Engineer: The target is a putative redox protein from Elusimicrobium.

Target sequence: MSKIVTTYLGDGEAESFYPEVGEKIFTDLPLDNGGKGRKFSATDIFTASLAACIVTIMGKMAESRGDSLKGAKIEIEKIMESNPRRIGKFIIDIIFPEGISKEKMEMYSKVIHTCPVHNSIHPDIKVEVNIK

Starting minibinder: NLKATVSDKEFRRLLRKFQKKLRKIEKQAKGKSKKQIMREARKAAEEVAKELSDVSPSIVELVIDMLVFYADMTLFNQ

Backbone model:
């Protein structure tokens, strides 16, 4: 059983603690939403979680076939919309390490459709995947 | 003229069909070892992959391996 405990620290900041592992994440409101922008915003963490899900599952799947994706990167951008304030689009660039064929890059990128985070986001959010 | 890739639309279609087969495998999993369940999952992945037309054998095998990996992740949650 895992509970994340989020505490408001004041001045737009929060701490989210994961007791099972002893790890903390700190957030701040962004400059464009009434905050001071000192740390990741909540939507930045949401954005990072999608990238982490994709790269981790992709990496583990490739390892099961004897490939290494160590050093692979995902550059991810959120595009914000208003009324209500929300993420409208993710732009995802996948950067593979050397030694992975173009055909494998195309196929490994399809792992996104198996990613729990991707399958949990609001269906109106558009997702663009590019291989660089 | 064998294809070296599978479109997103086609992959999602295969994944949905595979997911239906996995639900049946999960319902009938009581008393079976992980090895038995994963053999059934691989057979189901092979059946679904037969729907790919004009795709190279290496890509077909990759699709099968991706579906089997999905099954392991889904049924055993690591």
């Amino acid at each position: 059983m895992s509970k994340i405990v989020t505490t408001y620290l004041g001045d737009g900041e929060a701490e989210s603690f994961y007791p099972e592992v002893g790890e903390k994440i700190f957030t701040d409101l962004p400059l464009d939403n009434g905050g001071k922008g000192r740390k990741f915003s909540a939507t930045d963490i949401f954005t990072a979680s999608l990238a982490a899900c994709i790269v981790t599952i992709m990496g583990k799947m490739a390892e099961s076939r004897g490939d290494s994706l160590k050093g692979a990167k995902i550059e991810i951008e959120k595009i914000m919309e208003s009324n209500p304030r929300r993420i409208g689009k993710f732009i995802i660039d996948i950067i593979f390490p050397e030694g992975i064929s173009k055909e494998k890059m195309e196929m490994y990128s399809k792992v996104i459709h198996t990613c729990p985070v991707h399958n949990s986001i609001h269906p109106d959010i558009k997702v663009e995947v590019n291989i660089k | 003229n064998l294809k070296a890739t599978v479109s997103d639309k086609e992959f999602r279609r295969l994944l949905r069909k595979f997911q239906k087969k996995l639900r049946k495998i999960e319902k009938q999993a009581k008393g079976k070892s992980k090895k038995q369940i994963m053999r059934e999952a691989r057979k189901a992945a092979e059946e679904v992959a037969k729907e790919l037309s004009d795709v190279s054998p290496s890509i077909v095998e990759l699709v099968i391996d991706m579906l089997v990996f999905y099954a392991d992740m889904t049924l055993f949650n690591q």

Analyst: All structures and binding changes here come from computational predictions for each variant, not from measurements.

Engineer: The first trial is p.Asp65Asn/p.Phe69Leu/p.Met73Gln, in the binder's third helix. Binder Asp65 forms a salt bridge with target Arg65, Phe69 lies against target Lys60, Met61 and Ser64, and Met73 meets target Ile57. What happens?

Analyst: Predicted binding is far weaker, with no reliable placement on the target. Losing a charge pair, an aromatic ring and a nonpolar contact could each contribute. The starting design remains the reference, which changes only when a variant beats it.

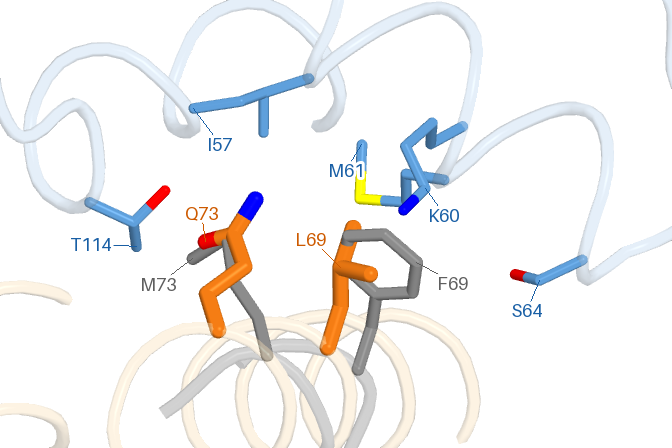
Binder p.Phe69Leu/p.Met73Gln near target Ile57, Lys60, Met61, Ser64 and Thr114, with old side chains gray, new ones orange and target residues blue. In every panel, a dashed line is a polar contact in that particular model; the description keeps to bonds found in a majority of the models.

Engineer: Next is p.Glu61Asn/p.Leu62Asn/p.Asp65Glu. Binder Glu61 grazes target Arg65, Asp65 pairs with it, and Leu62 rests against both that arginine and target Met107.

Analyst: This comes out far behind in the prediction, and its position is uncertain. Glutamate keeps the charge at 65, so I suspect the polar asparagine facing Met107, though no mutation is isolated.

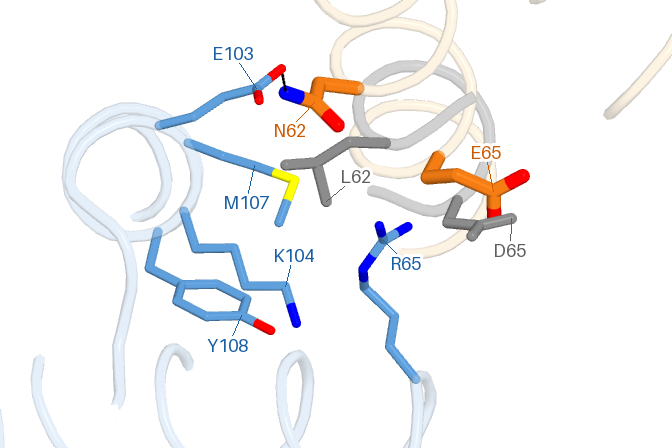
Binder p.Leu62Asn/p.Asp65Glu near target Arg65, Met107 and Tyr108.

Engineer: What about p.Thr5Gln/p.Val6Met/p.Phe69His? In the binder's opening loop, Thr5 brushes target Glu106 and Met107, while Val6 touches Met107 and hydrogen-bonds through its backbone to target Lys110. Phe69 covers target Lys60, Met61 and Ser64.

Analyst: A large predicted loss. Gln5 leans on Glu106, and Met6 keeps valine's contacts while also resting against Lys110, but His69 loses Ser64. The smaller, more polar ring may cover that patch poorly, although the loop mutations could also matter.

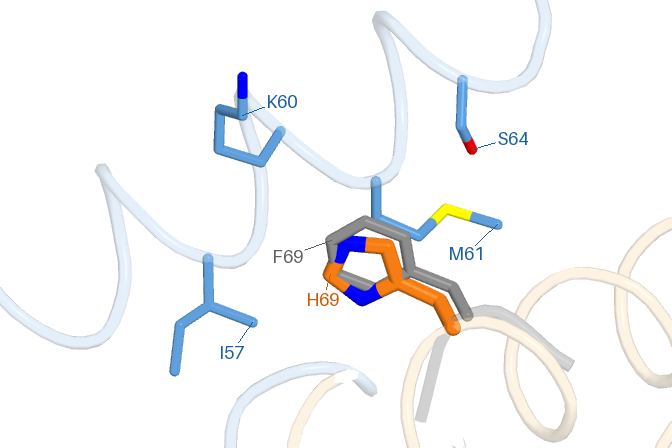
Binder p.Phe69His beside target Ile57, Lys60, Met61 and Ser64.

Engineer: And p.Phe69Asn alone, replacing the ring over that same patch?

Analyst: It is predicted to weaken binding. Asn69 reaches only target Met61, and binder Asp65 no longer nestles against target Arg65, though some contacts appear elsewhere. A short amide probably cannot replace the ring's broad nonpolar face.

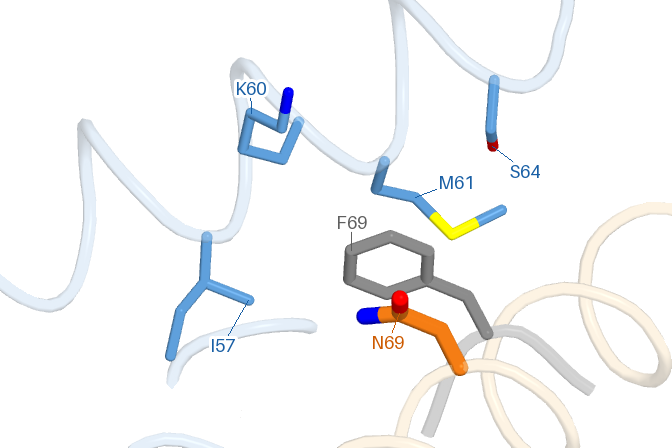
Binder p.Phe69Asn beside target Ile57, Lys60, Met61 and Ser64.

Engineer: Now p.Phe11Asn/p.Met66Ala/p.Phe69Tyr. Besides Phe69, this changes Phe11, which lies against target Lys110 and His113 from the first helix, and Met66, which touches target Met61, Met107 and Lys110.

Analyst: The combination is computed to be highly unfavorable, with no dependable binding arrangement. Tyrosine keeps a ring, but asparagine and alanine remove much hydrophobic surface, which plausibly hollows out the interface.

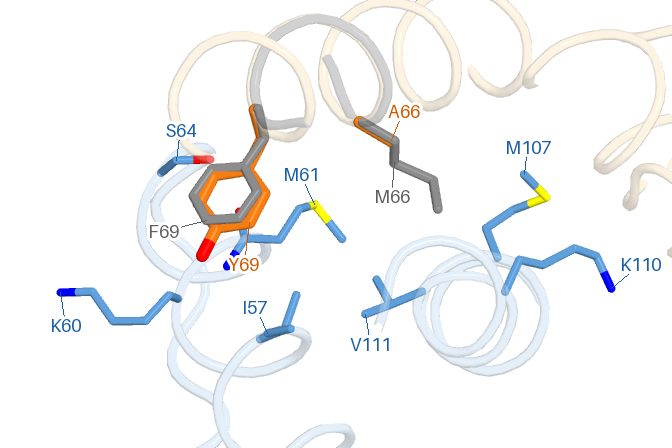
Binder p.Phe69Tyr/p.Met66Ala, overlaid on the earlier design's pose, near target Lys60, Met61, Met107 and Lys110.

Engineer: Take p.Asp65Glu/p.Met66Gln/p.Met73Ser. Binder Asp65 pairs with target Arg65, Met66 touches target Met61, Met107 and Lys110, and Met73 reaches target Ile57.

Analyst: Predicted binding drops steeply, and the binder finds no convincing position. Glutamine is about methionine's size but polar, and serine is much shorter, so both may suit these greasy neighbors badly. The longer acid's share is unknown.

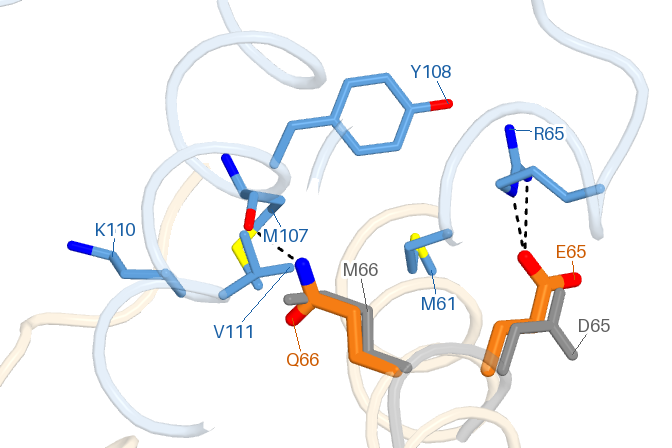
Binder p.Met66Gln/p.Asp65Glu near target Met61, Arg65, Met107 and Lys110.

Engineer: How does p.Ala4Arg/p.Ile59Val/p.Leu62Pro fare? Binder Ala4 touches target Glu103, Ile59 touches target Met107, and Leu62 meets Met107 and target Arg65.

Analyst: It falls well behind in the prediction. Val59 and Pro62 keep those partners, Arg4 only skims Glu103, and binder Val6 loses Met107. Proline lacks the backbone hydrogen a helix needs for bonding, so strain in the third helix is a plausible cause.

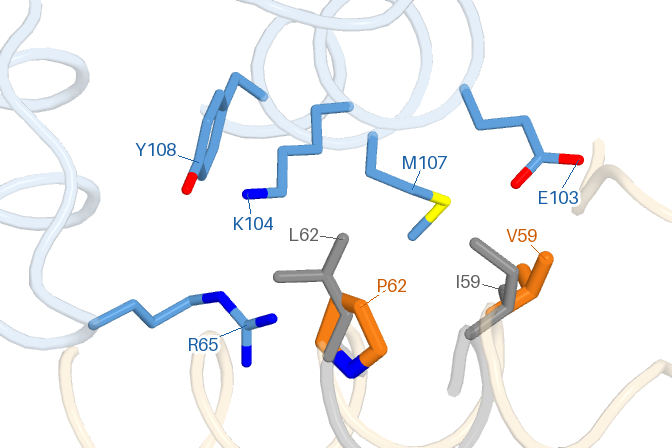
Binder p.Leu62Pro/p.Ile59Val near target Arg65, Glu103 and Met107.

Engineer: Then p.Asp8Tyr. In the binder's first helix, Asp8 forms a salt bridge with target Lys110 and both touches and hydrogen-bonds to target His113.

Analyst: This single mutation is predicted to weaken binding sharply, leaving the complex poorly defined. Tyrosine is bulky and uncharged, so the site likely favors a compact acid that can pair with the lysine.

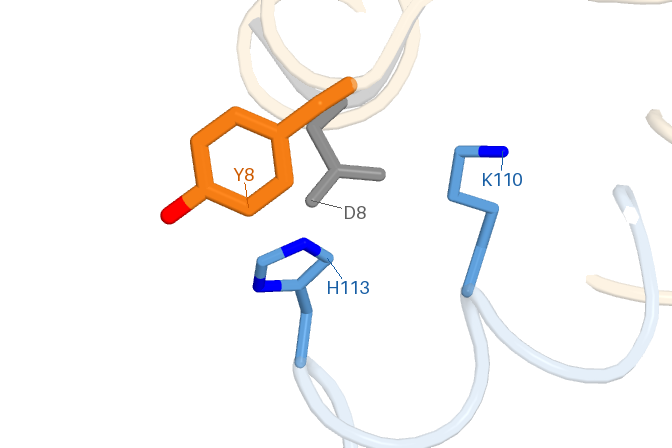
Binder p.Asp8Tyr near target Lys110 and His113.

Engineer: What of p.Lys30Arg? Lys30 is in a binder loop with no lasting target contact.

Analyst: The prediction is essentially unchanged, so the reference stays. Arg30 also makes no lasting contact, and it preserves the charge.

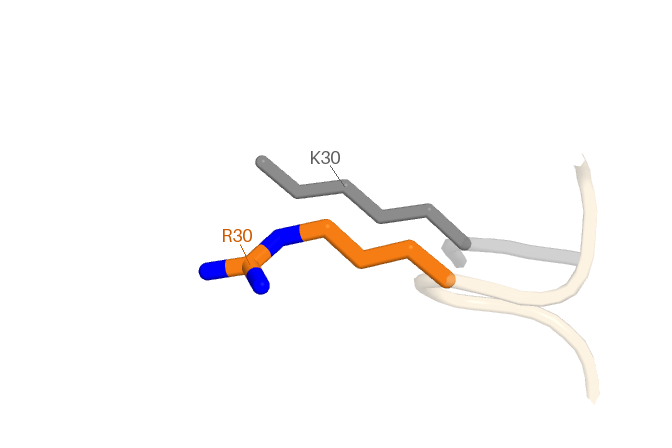
Binder p.Lys30Arg, with no target residue close enough to draw.

Engineer: Next, p.Leu62Lys, where the binder's leucine sits against target Arg65 and Met107.

Analyst: Predicted binding is much weaker, and no trustworthy complex emerges. Lysine would put a positive charge beside an arginine and against a nonpolar methionine, probably a poor match for both.

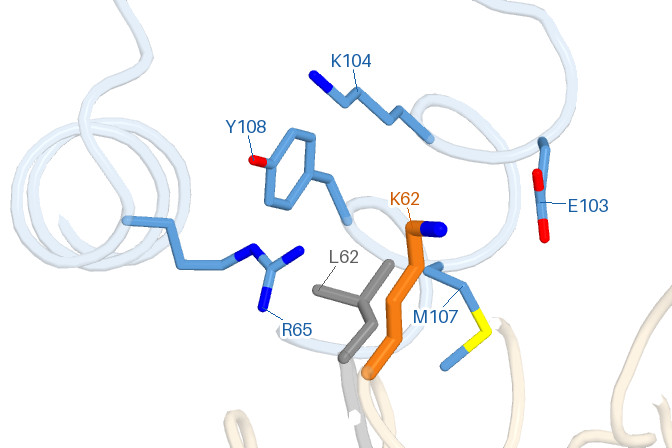
Binder p.Leu62Lys near target Arg65, Lys104, Met107 and Tyr108.

Engineer: Consider p.Ser7Glu/p.Asp65Asn/p.Phe69Trp. Binder Ser7 glances off target Lys110, Asp65 pairs with target Arg65, and Phe69 covers target Lys60, Met61 and Ser64.

Analyst: The predicted loss is large, and the binder's placement is unresolved. Asparagine cannot keep the salt bridge, and tryptophan may be too big for the patch, but their effects cannot be separated from that of Glu7.

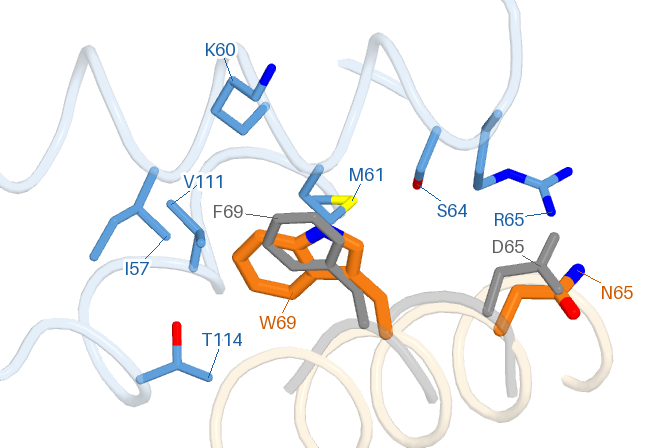
Binder p.Phe69Trp/p.Asp65Asn near target Lys60, Met61, Ser64 and Arg65.

Engineer: And p.Ala4Asn/p.Leu15Gln/p.Leu62Trp? Binder Ala4 meets target Glu103, Leu15 lies against target His113 and Thr114, and Leu62 against target Arg65 and Met107.

Analyst: That is computed to be strongly unfavorable. Trp62 adds target Lys104 and Tyr108, Gln15 trades its packing for a hydrogen bond to His113's backbone, and Asn4 hardly reaches Glu103. Binder Phe11 loses target Lys110, and Phe69 exchanges target Ser64 for Ile57. The bulky ring may shift the fit, or the leucine at 15 may be missed.

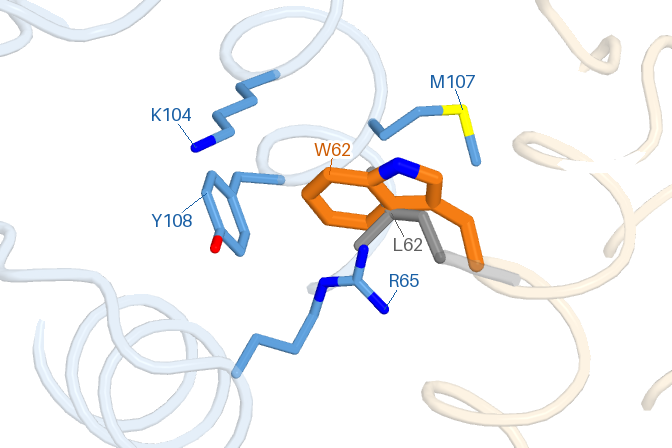
Binder p.Leu62Trp among target Arg65, Lys104, Met107 and Tyr108.

Engineer: Now p.Arg12Ala/p.Glu61Gln/p.Val63His. Binder Arg12 rests against target His113, while Glu61 and Val63 lightly touch target Arg65 and Met107, respectively.

Analyst: It trails badly in the prediction, without a credible binding position. Alanine probably gives up the His113 contact, and histidine may crowd the space valine fills. Neither explanation is tested alone.

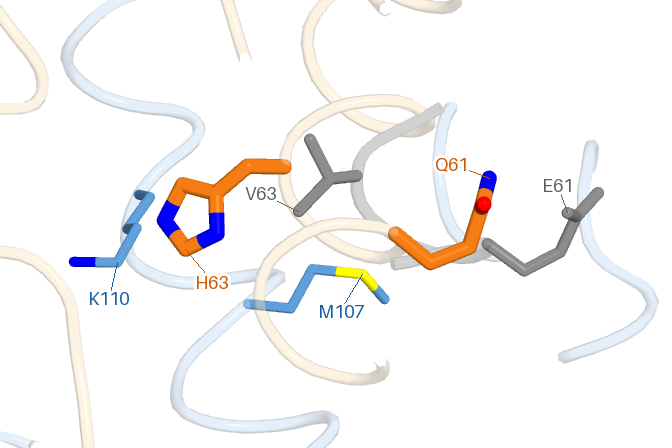
Binder p.Val63His/p.Glu61Gln, with target Met107 and Lys110.

Engineer: What about p.Val6Pro/p.Asp8Gly/p.Phe69Tyr? Binder Val6 engages target Met107 and Lys110, Asp8 bonds to Lys110 and target His113, and Phe69 covers target Lys60, Met61 and Ser64.

Analyst: Predicted binding is far weaker. Pro6 and Tyr69 preserve their contacts, and binder Thr5 gains a hydrogen bond to target Glu106, but Gly8 scarcely reaches Lys110 or His113. Losing the acid is the likeliest cause, consistent with p.Asp8Tyr.

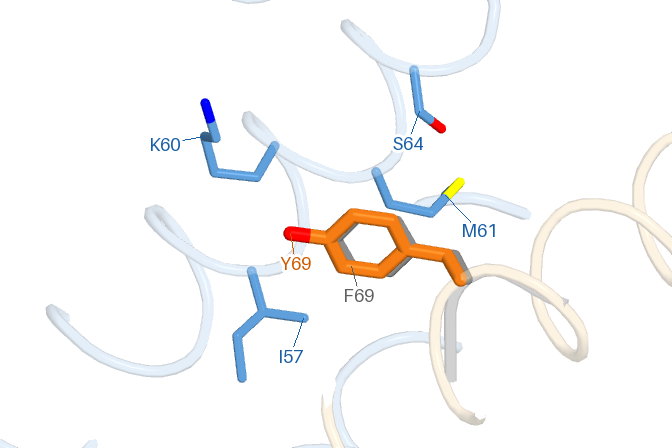
Binder p.Phe69Tyr beside target Ile57, Lys60, Met61 and Ser64.

Engineer: Then p.Ala4Arg by itself, at the loop position touching target Glu103.

Analyst: Predicted binding is about level, and the reference stays. Arg4 forms a salt bridge with Glu103, and binder Thr5 settles against Glu103 and target Glu106. An exposed charge pair may gain little over contact with water. This also points to Val59 or Pro62 in the earlier triple mutant's loss.

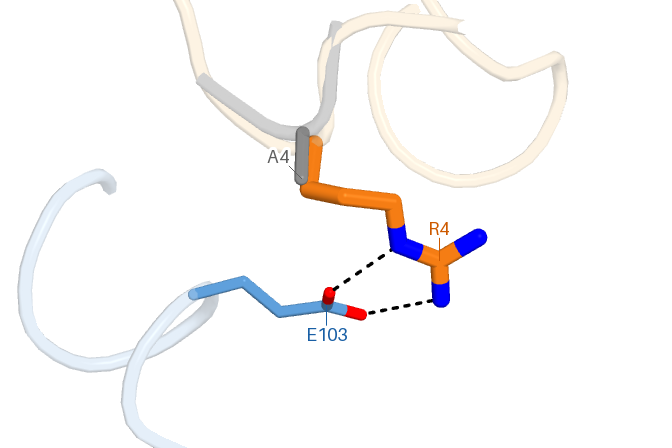
Binder p.Ala4Arg beside target Glu103.

Engineer: Next is p.Leu62Ile, again at the leucine facing target Arg65 and Met107.

Analyst: It comes out ahead in the prediction and becomes the reference. Ile62 keeps both partners and adds target Tyr108. Isoleucine has leucine's size and nonpolar character but branches nearer the backbone, which seems to fit better. Tryptophan also reached Tyr108, so that contact alone is no guarantee.

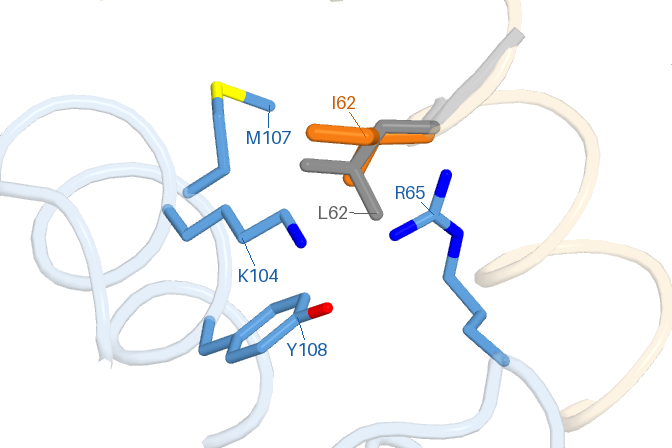
Binder p.Leu62Ile among target Arg65, Lys104, Met107 and Tyr108.

Engineer: On that background, p.Ser56Lys? Ser56 sits in a binder loop with no persistent target contact.

Analyst: There is no appreciable predicted change, and it is not kept. Lys56 forms a salt bridge with target Glu103, and binder Ile59 now touches that glutamate too. As with Arg4, pairing with Glu103 appears to add little.

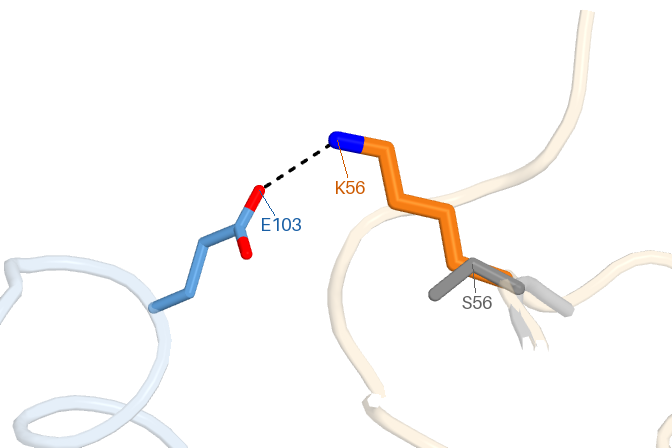
Binder p.Ser56Lys beside target Glu103.

Engineer: Now p.Glu10Arg/p.Arg12Lys/p.Leu67Phe. Binder Arg12 lies against target His113, while Glu10 in the first helix and Leu67 in the third make no regular target contact.

Analyst: Together they are predicted to strengthen binding, and all join Ile62 in the new reference. Lys12 still meets His113, and Arg10 and Phe67 stay off the target, so the contacts don't explain the gain. An effect on the binder's own fold is possible, but no single mutation can be credited.

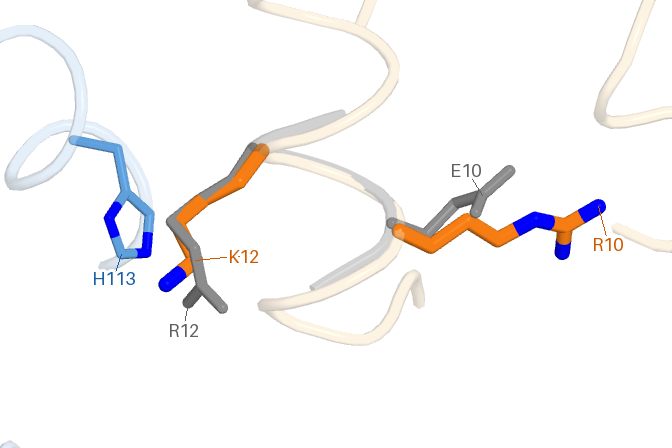
Binder p.Arg12Lys/p.Glu10Arg, with target His113.

Engineer: And p.Lys12Leu/p.Ile59Glu/p.Glu61Leu? Binder Lys12 touches target His113, Ile59 touches target Met107, and Glu61 has no consistent contact in this reference.

Analyst: A large predicted loss, so none is kept. Leu12 retains His113 and Leu61 grazes target Arg65. Glu59 leaves Met107 and sits against target Glu103, making a backbone hydrogen bond but bringing like charges together. That repulsion and the lost nonpolar contact probably contribute.

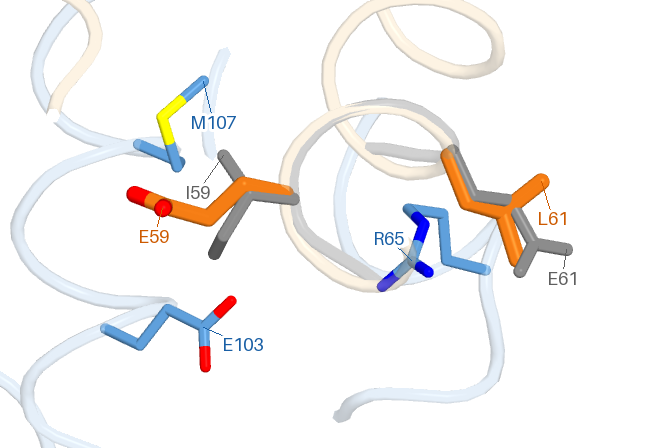
Binder p.Ile59Glu/p.Glu61Leu near target Arg65, Glu103 and Met107.

Engineer: Which design is best overall?

Analyst: The one carrying p.Glu10Arg/p.Arg12Lys/p.Leu62Ile/p.Leu67Phe. Its predicted binding is far stronger than the starting design's, and its interface is modelled with confidence.

Final sequence: NLKATVSDKRFKRLLRKFQKKLRKIEKQAKGKSKKQIMREARKAAEEVAKELSDVSPSIVEIVIDMFVFYADMTLFNQ

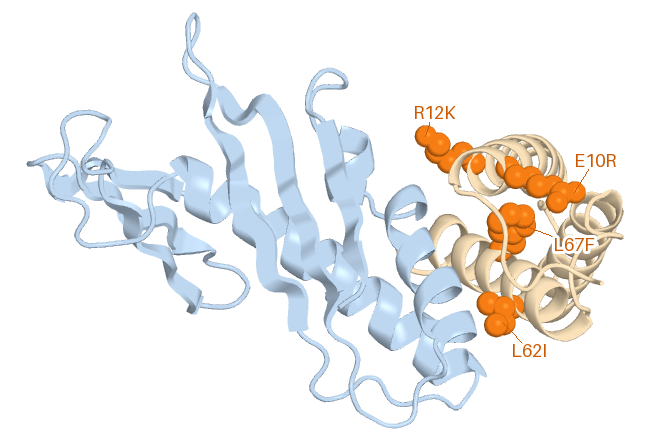
The whole final complex, with the target pale blue, the binder pale orange and side chains that differ from the start as orange spheres.

Engineer: So what does this target want from a binder?

Analyst: The predictions favor closely fitting nonpolar side chains across its helices. Binder Val6, Ile59, Ile62 and Met66 surround target Met107, with isoleucine preferred to leucine at 62. Binder Phe69 covers target Lys60, Met61 and Ser64, Met73 meets target Ile57, and Tyr70 meets target Thr114. From the first helix, Phe11, Lys12 and Leu15 gather around target His113.

They also favor keeping two acids, binder Asp8 against target Lys110 and binder Asp65 against target Arg65, although the latter is only ever changed alongside other residues. Added salt bridges to target Glu103 bring no clear predicted benefit.

The clearest things to avoid are tyrosine in place of Asp8, lysine at binder position 62 and a small polar residue at 69. Combined mutations also argue, less directly, against proline or a bulky ring at 62, an acid at 59, and small or polar replacements for Phe11, Leu15, Met66 and Met73.